The binder, an 89-residue minibinder with two helices, covered a largely loop-built surface of a Rieske domain-containing protein from Flavobacteriales, where exposed hydrophobic side chains lay beside acidic ones. All structures and binding outcomes here came from a prediction model, and none was measured experimentally.

Target sequence: MKDKIINNFIKIAYMKKLTYVLIISILIVSCDDKNCYIQNVYVNEFIDLSLPEHIEIKTPGNTIFVEGGVRGIMIYHGVGNNYIAYERNCSYEPCLPCSSIDSVNSGIAYCACCTSAFNVASNGEPLNTPALLPLKIYQSNLNINNDILHISN

Starting binder: WPILKLIIVLVLLARAQRRLRRQQQMFKQQMQQQQQRQEQRMSGMSPSQRRRQQRRFQRRRQQQEQKFQQRMQQAKQQELRRLRRLLRW

The predicted pose of the binder on its target:
Amino acid sequence: MKDKIINNFIKIAYMKKLTYVLIISILIVSCDDKNCYIQNVYVNEFIDLSLPEHIEIKTPGNTIFVEGGVRGIMIYHGVGNNYIAYERNCSYEPCLPCSSIDSVNSGIAYCACCTSAFNVASNGEPLNTPALLPLKIYQSNLNINNDILHISN
Amino acid sequence: WPILKLIIVLVLLARAQRRLRRQQQMFKQQMQQQQQRQEQRMSGMSPSQRRRQQRRFQRRRQQQEQKFQQRMQQAKQQELRRLRRLLRW
Repeated sequence: MKDKIINNFIKIAYMKKLTYVLIISILIVSCDDKNCYIQNVYVNEFIDLSLPEHIEIKTPGNTIFVEGGVRGIMIYHGVGNNYIAYERNCSYEPCLPCSSIDSVNSGIAYCACCTSAFNVASNGEPLNTPALLPLKIYQSNLNINNDILHISN
Repeated sequence: WPILKLIIVLVLLARAQRRLRRQQQMFKQQMQQQQQRQEQRMSGMSPSQRRRQQRRFQRRRQQQEQKFQQRMQQAKQQELRRLRRLLRW
């Protein structure tokens, strides 16, 4: 009689512990930050590509960083005189302070924060997880008469 | 010990699902913004120009959706394979 009661009590305590651990796990998962998007900011930048500090952009396949947007703007020299302007804020977890592109090499942009890479020659498409979204693109128009690139949204 | 593994796997699965859901919401917002910009661009166009622009826009949007869904599916499969390895050993 006592041994059966003790075994049932131990079994109930074990099931209670499992239930408690399950509930705690669900509560930890329920914490959610719903307001994490790349900020919408006004962009209206004029970049003089003839300046010496921008000389690297004259070579197709090169990228320069300029100020603007949320965390900076990356300008990629594509085929012909096609310049593509990207937002430097990474598309994965954009609210993290570290979420930005830190380097671009051979048309591949790298985010050290999440370890995703993006193909800036192909509209910023992500090359690996965890990022699933491409980089944000701004409008860009080159005035060939004065070599000024107009970047806007 | 096996109970601890099960708890770790459930937490990792829940975190992975949250990361994927956030990116799905961002993608949906992106598509809505693209639709609004397309509607603004088509004002002032002739009916034949609007038809051509709408067909091009729908093709691009379908391609973006397909690529995103393919990446989403690959990410889900990658996470499941990772969790299977944790459970087997």

The starting design was the first running best, and all replacements were in the binder.

## Candidate 1

Predicted binding after glutamine 33 to glutamate, serine 43 to glutamine and arginine 88 to leucine was about the same. Position 33 still only grazed target Asn40, and the other two stayed off the interface.

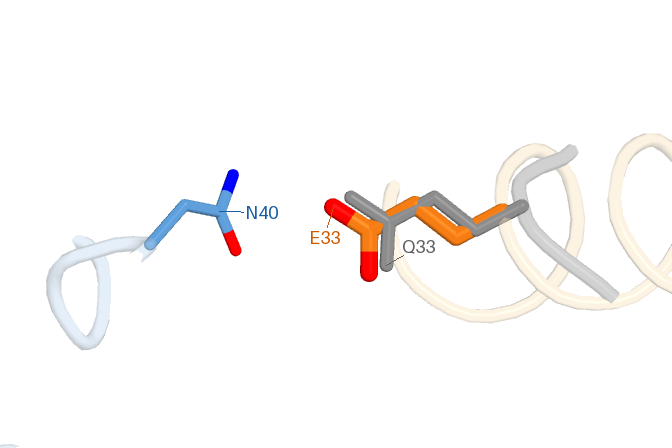
Glutamine 33 to glutamate beside target Asn40, with the old side chain gray, the new one orange and target residues blue. Dashes in these pictures mark polar contacts in a single prediction; the text counts only contacts that most of the models share.

## Candidate 2

Leucine 20 to phenylalanine, arginine 22 to serine and glutamine 25 to arginine left predicted binding flat. Position 22 lost its salt bridges to target Asp32 and Glu93. New contacts may have compensated: Phe20 packed against target Leu132, and Arg25 hydrogen-bonded to target Asn35.

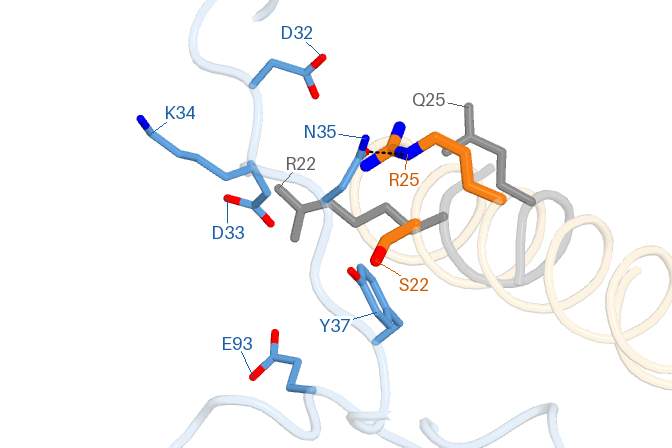
Glutamine 25 to arginine and arginine 22 to serine, with target Asp32, Asn35 and Glu93.

## Candidate 3

The modelled complex bearing arginine 22 to glutamate, glutamine 23 to aspartate and glutamine 30 to valine was much looser. The binder shifted, and both new carboxylates bonded to target Asn35 and Tyr37. Position 22 lost its salt bridges and position 23 its hydrogen bonds to the backbone of target Pro130 and Leu132, where aspartate has no donor to offer.

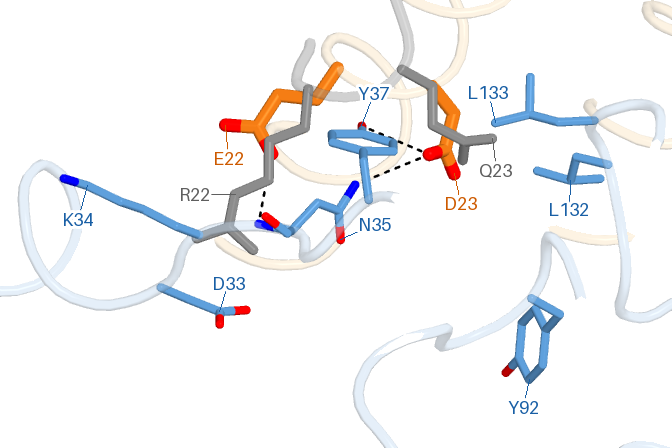
Glutamine 23 to aspartate and arginine 22 to glutamate, with target Asn35, Tyr37 and Leu132.

## Candidate 4

With isoleucine 3 to leucine, methionine 26 to asparagine and glutamine 78 to glutamate, the predicted hold on the target was essentially unchanged. Leu3 retained target Tyr14, and Glu78 kept the hydrogen bond to target Thr129. Asn26 still met target Tyr37 and Leu133 but not Pro94, suggesting that methionine's reach was dispensable.

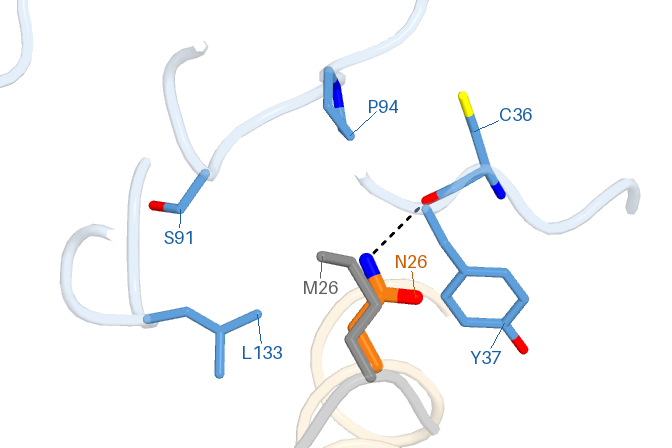
Methionine 26 to asparagine, with target Tyr37, Pro94 and Leu133.

## Candidate 5

Glutamine 23 to asparagine, lysine 67 to alanine and phenylalanine 68 to tyrosine greatly weakened predicted affinity. The shorter Asn23 lost both hydrogen bonds to the target backbone, and Ala67 could not pair with target Glu125. Tyr68 preserved the packing on target Leu132 and Leu133, making the other two likelier causes.

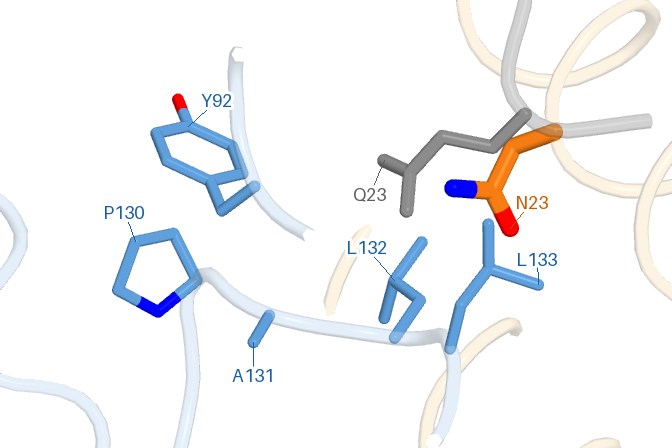
Glutamine 23 to asparagine, with target Tyr92, Pro130 and Leu132.

## Candidate 6

The variant with isoleucine 3 to asparagine, isoleucine 7 to lysine and arginine 18 to serine was expected to bind about equally well. Hydrophobic contacts with target Tyr14, Leu18 and Val21 vanished, apparently at little cost. Position 18 exchanged a hydrogen bond to the backbone of target Val29 for one to target Asp33.

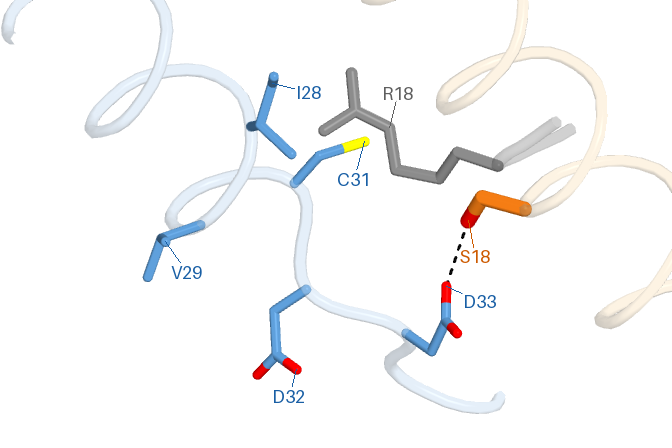
Arginine 18 to serine, with target Val29, Asp32 and Asp33.

## Candidate 7

Predicted binding after leucine 20 to tyrosine, arginine 22 to lysine and lysine 67 to isoleucine was far weaker. Despite its charge, Lys22 did not reproduce arginine's salt bridges, and Ile67 lost target Glu125. Tyr20 only brushed target Leu132, offering no evident compensation.

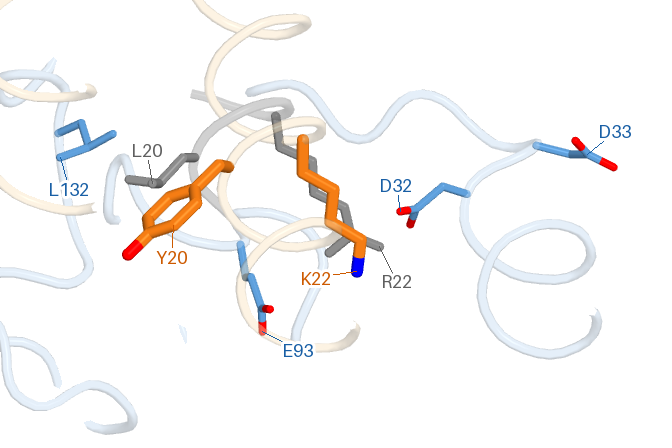
Arginine 22 to lysine and leucine 20 to tyrosine, with target Asp32, Glu93 and Leu132.

## Candidate 8

Arginine 19 to aspartate, methionine 26 to aspartate and glutamine 33 to aspartate raised predicted binding, and this became the running best. Asp19 added a hydrogen bond to its packing on target Tyr92, despite lying near the like-charged target Glu93. Asp26 kept target Tyr37 and Leu133, while position 33 still grazed target Asn40. The new bond may have helped, but no replacement was tested alone.

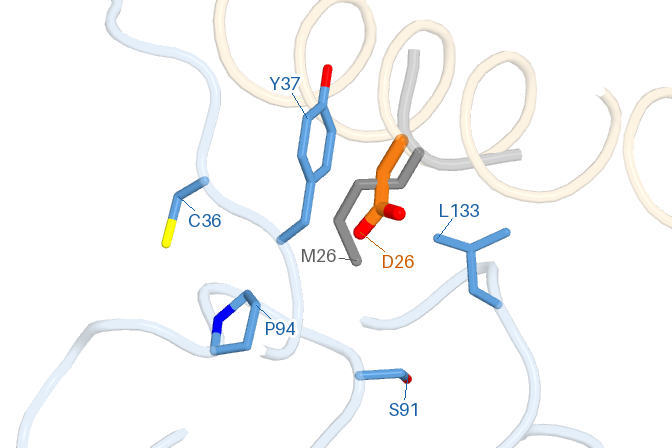
Methionine 26 to aspartate, with target Tyr37, Pro94 and Leu133.

## Candidate 9

The modelled complex bearing isoleucine 3 to glutamate, arginine 18 to lysine and glutamine 40 to arginine was about as tight as the running best. Lys18 lost the salt bridge that Arg18 had by then formed with target Asp33, while Glu3 gained one with target Lys17, possibly an even trade. Arg40 made no lasting contact.

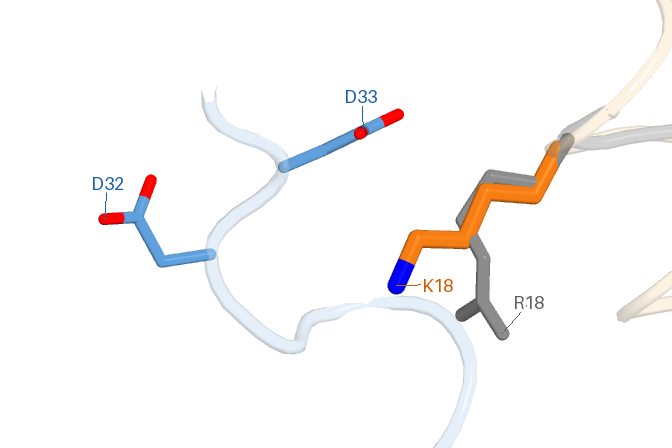
Arginine 18 to lysine near target Asp32 and Asp33, with the old binder laid onto the new pose.

## Candidate 10

With arginine 18 to phenylalanine, aspartate 19 to asparagine and phenylalanine 27 to threonine, the predicted hold loosened sharply. The model could not place the binder reliably, so the cause remained unclear. The original residues had engaged target Asp33, Tyr92 and Leu133, respectively.

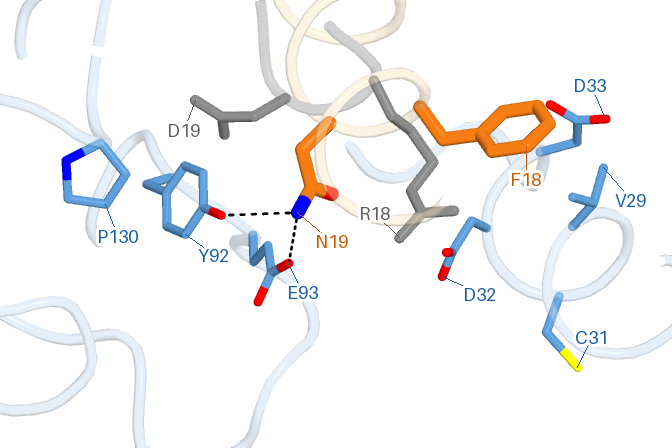
Arginine 18 to phenylalanine and aspartate 19 to asparagine, with target Asp33, Tyr92 and Glu93.

## Candidate 11

Glutamine 25 to alanine, phenylalanine 27 to methionine and arginine 71 to serine weakened predicted affinity. Position 25 had been marginal, and Met27 still packed against target Leu133. The likeliest cause was Ser71, too short to reproduce arginine's packing on target Pro126 and Leu132 or its hydrogen bond to the latter's backbone.

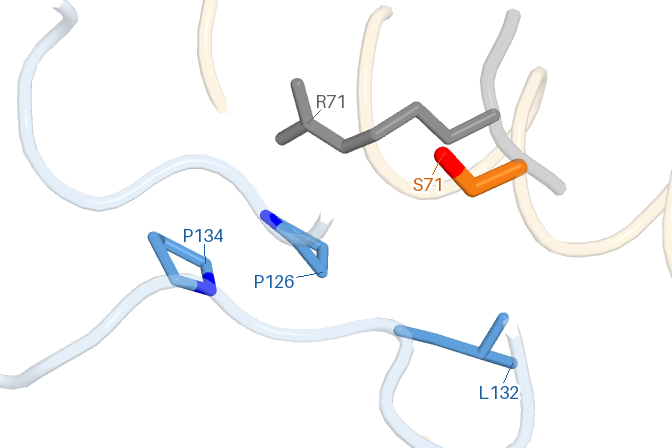
Arginine 71 to serine, with target Pro126, Leu132 and Pro134.

## Candidate 12

The variant with leucine 20 to methionine, arginine 21 to glutamine and arginine 71 to aspartate was expected to bind far less well. No dependable pose emerged. Positions 20 and 21 had made little or no contact, which implicated the exchange of Arg71, a long hydrogen-bond donor, for a short acid.

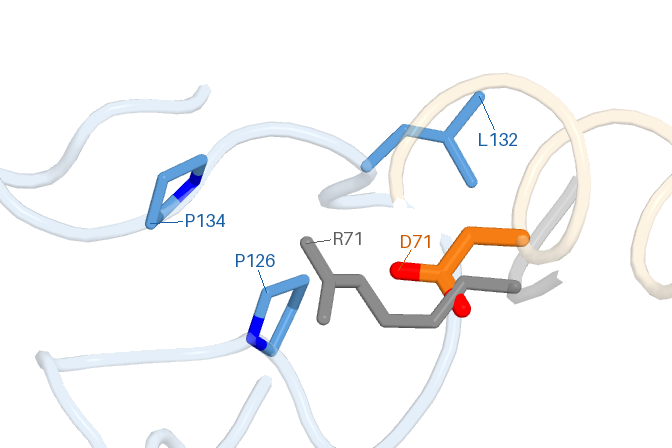
Arginine 71 to aspartate, with target Pro126, Leu132 and Pro134.

## Candidate 13

Predicted binding after arginine 18 to lysine, glutamine 23 to asparagine and glutamine 29 to histidine was much weaker. Lys18, tolerated earlier, lost its salt bridge, and His29 kept target Tyr37. This time Asn23 retained the backbone hydrogen bonds, but it and binder Asp19 both stopped packing against target Tyr92. Glutamine's length may therefore matter for making both kinds of contact together.

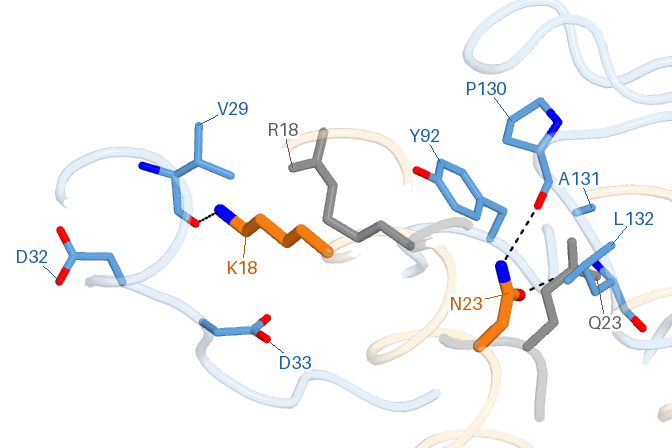
Glutamine 23 to asparagine and arginine 18 to lysine, with target Asp33, Tyr92, Pro130 and Leu132.

## Candidate 14

Lysine 67 to isoleucine, phenylalanine 68 to methionine and glutamine 78 to glutamate lowered predicted binding. Met68 still covered target Leu132 and Leu133, and Glu78 still bonded to target Thr129. The clearest loss was again the salt bridge from position 67 to target Glu125.

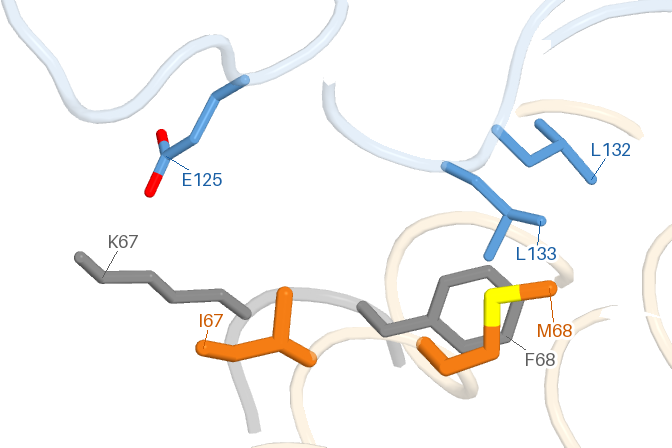
Phenylalanine 68 to methionine and lysine 67 to isoleucine, with target Glu125, Leu132 and Leu133.

## Candidate 15

The modelled complex bearing arginine 18 to glutamine, leucine 20 to tryptophan and phenylalanine 27 to methionine was about as tight as the running best. Gln18 traded the salt bridge for a hydrogen bond to the backbone of target Val29, and Trp20 added little contact. Met27 maintained the packing on target Leu133, further implicating Ser71 in candidate 11.

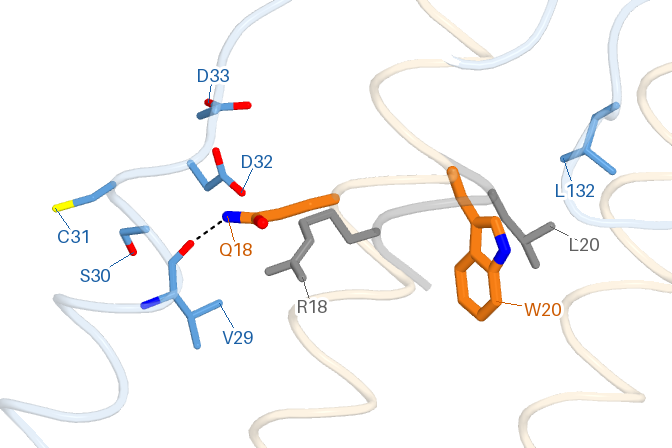
Arginine 18 to glutamine and leucine 20 to tryptophan, with target Val29, Asp33 and Leu132.

## Candidate 16

With arginine 18 to glutamine, arginine 71 to tyrosine and glutamine 78 to glutamate, the predicted hold loosened greatly. The binder's placement was uncertain. Gln18 and Glu78 had each been tolerated before, suggesting that an aromatic ring could not stand in for Arg71.

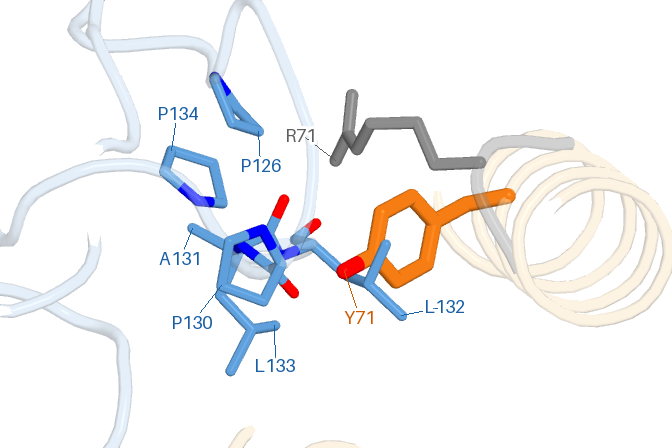
Arginine 71 to tyrosine near target Pro126 and Leu132, with the variant laid onto the earlier design's pose.

## Candidate 17

Arginine 22 to glutamate, phenylalanine 68 to methionine and arginine 71 to methionine severely weakened predicted affinity. Without a trustworthy pose, explanations remained tentative. Glu22 reversed a charge that had paired with target Glu93, and Met71, though long, lacked arginine's hydrogen-bond donors.

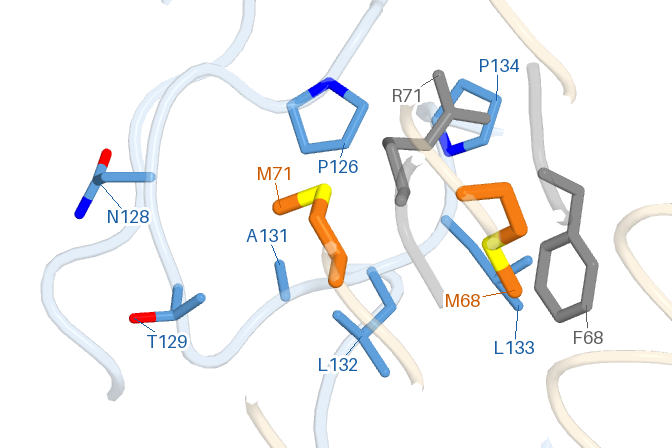
Arginine 71 to methionine and phenylalanine 68 to methionine, with target Pro126, Leu132 and Leu133.

## Candidate 18

The variant with glutamine 30 to methionine, methionine 72 to leucine and glutamine 78 to glutamate was expected to bind better, and became the running best. Where glutamine had skimmed target Leu133, Met30 packed against target Tyr37, Leu133 and Pro134, a hydrophobic patch suited to its flexible, nonpolar chain. Leu72 and Glu78 both lost contact, so Met30 was the plausible contributor, though not isolated. Binder Arg22 also gained a salt bridge to target Asp33, and binder Gln36 a hydrogen bond to target Asn40.

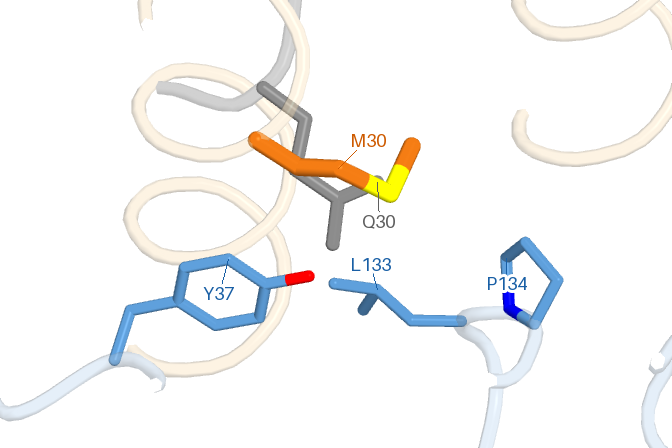
Glutamine 30 to methionine, with target Tyr37, Leu133 and Pro134.

## Final design and target preferences

Candidate 18 was the best overall, carrying its own replacements and those of candidate 8. It was predicted to bind far better than the starting design, with a confidently modelled interface.

Final binder: WPILKLIIVLVLLARAQRDLRRQQQDFKQMMQDQQQRQEQRMSGMSPSQRRRQQRRFQRRRQQQEQKFQQRLQQAKQEELRRLRRLLRW

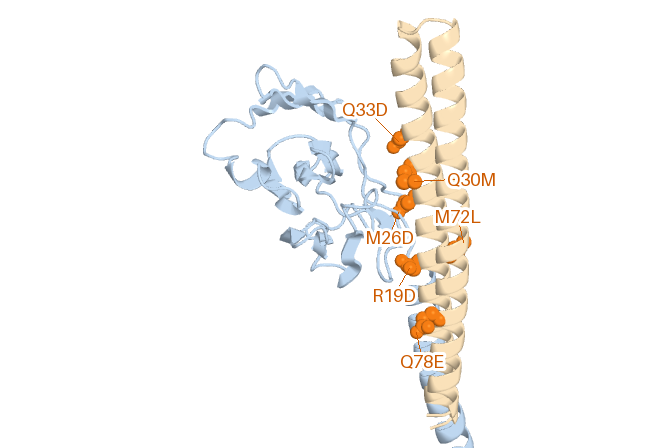
The final complex, with the target pale blue, the binder pale orange and side chains differing from the start as orange spheres.

The predictions favored hydrophobic cover for target Tyr37, Leu132, Leu133 and Pro134, supplied by binder Met30, Phe68 and phenylalanine or methionine at position 27. They also favored long hydrogen-bond donors reaching the target backbone at Pro130 and Leu132, namely binder Gln23 and Arg71. Around this core, the preferred arrangement paired binder Lys67 with target Glu125, binder Arg22 with target Asp33 and Glu93, and binder Asp19 with target Tyr92.

Binder positions 3, 7, 18, 20 and 26 accepted varied side chains. The changes to avoid were shortening Gln23, replacing Arg71, removing the charge of Lys67 and placing an acid at position 22. Each consistently accompanied weaker predicted binding, although always alongside other replacements.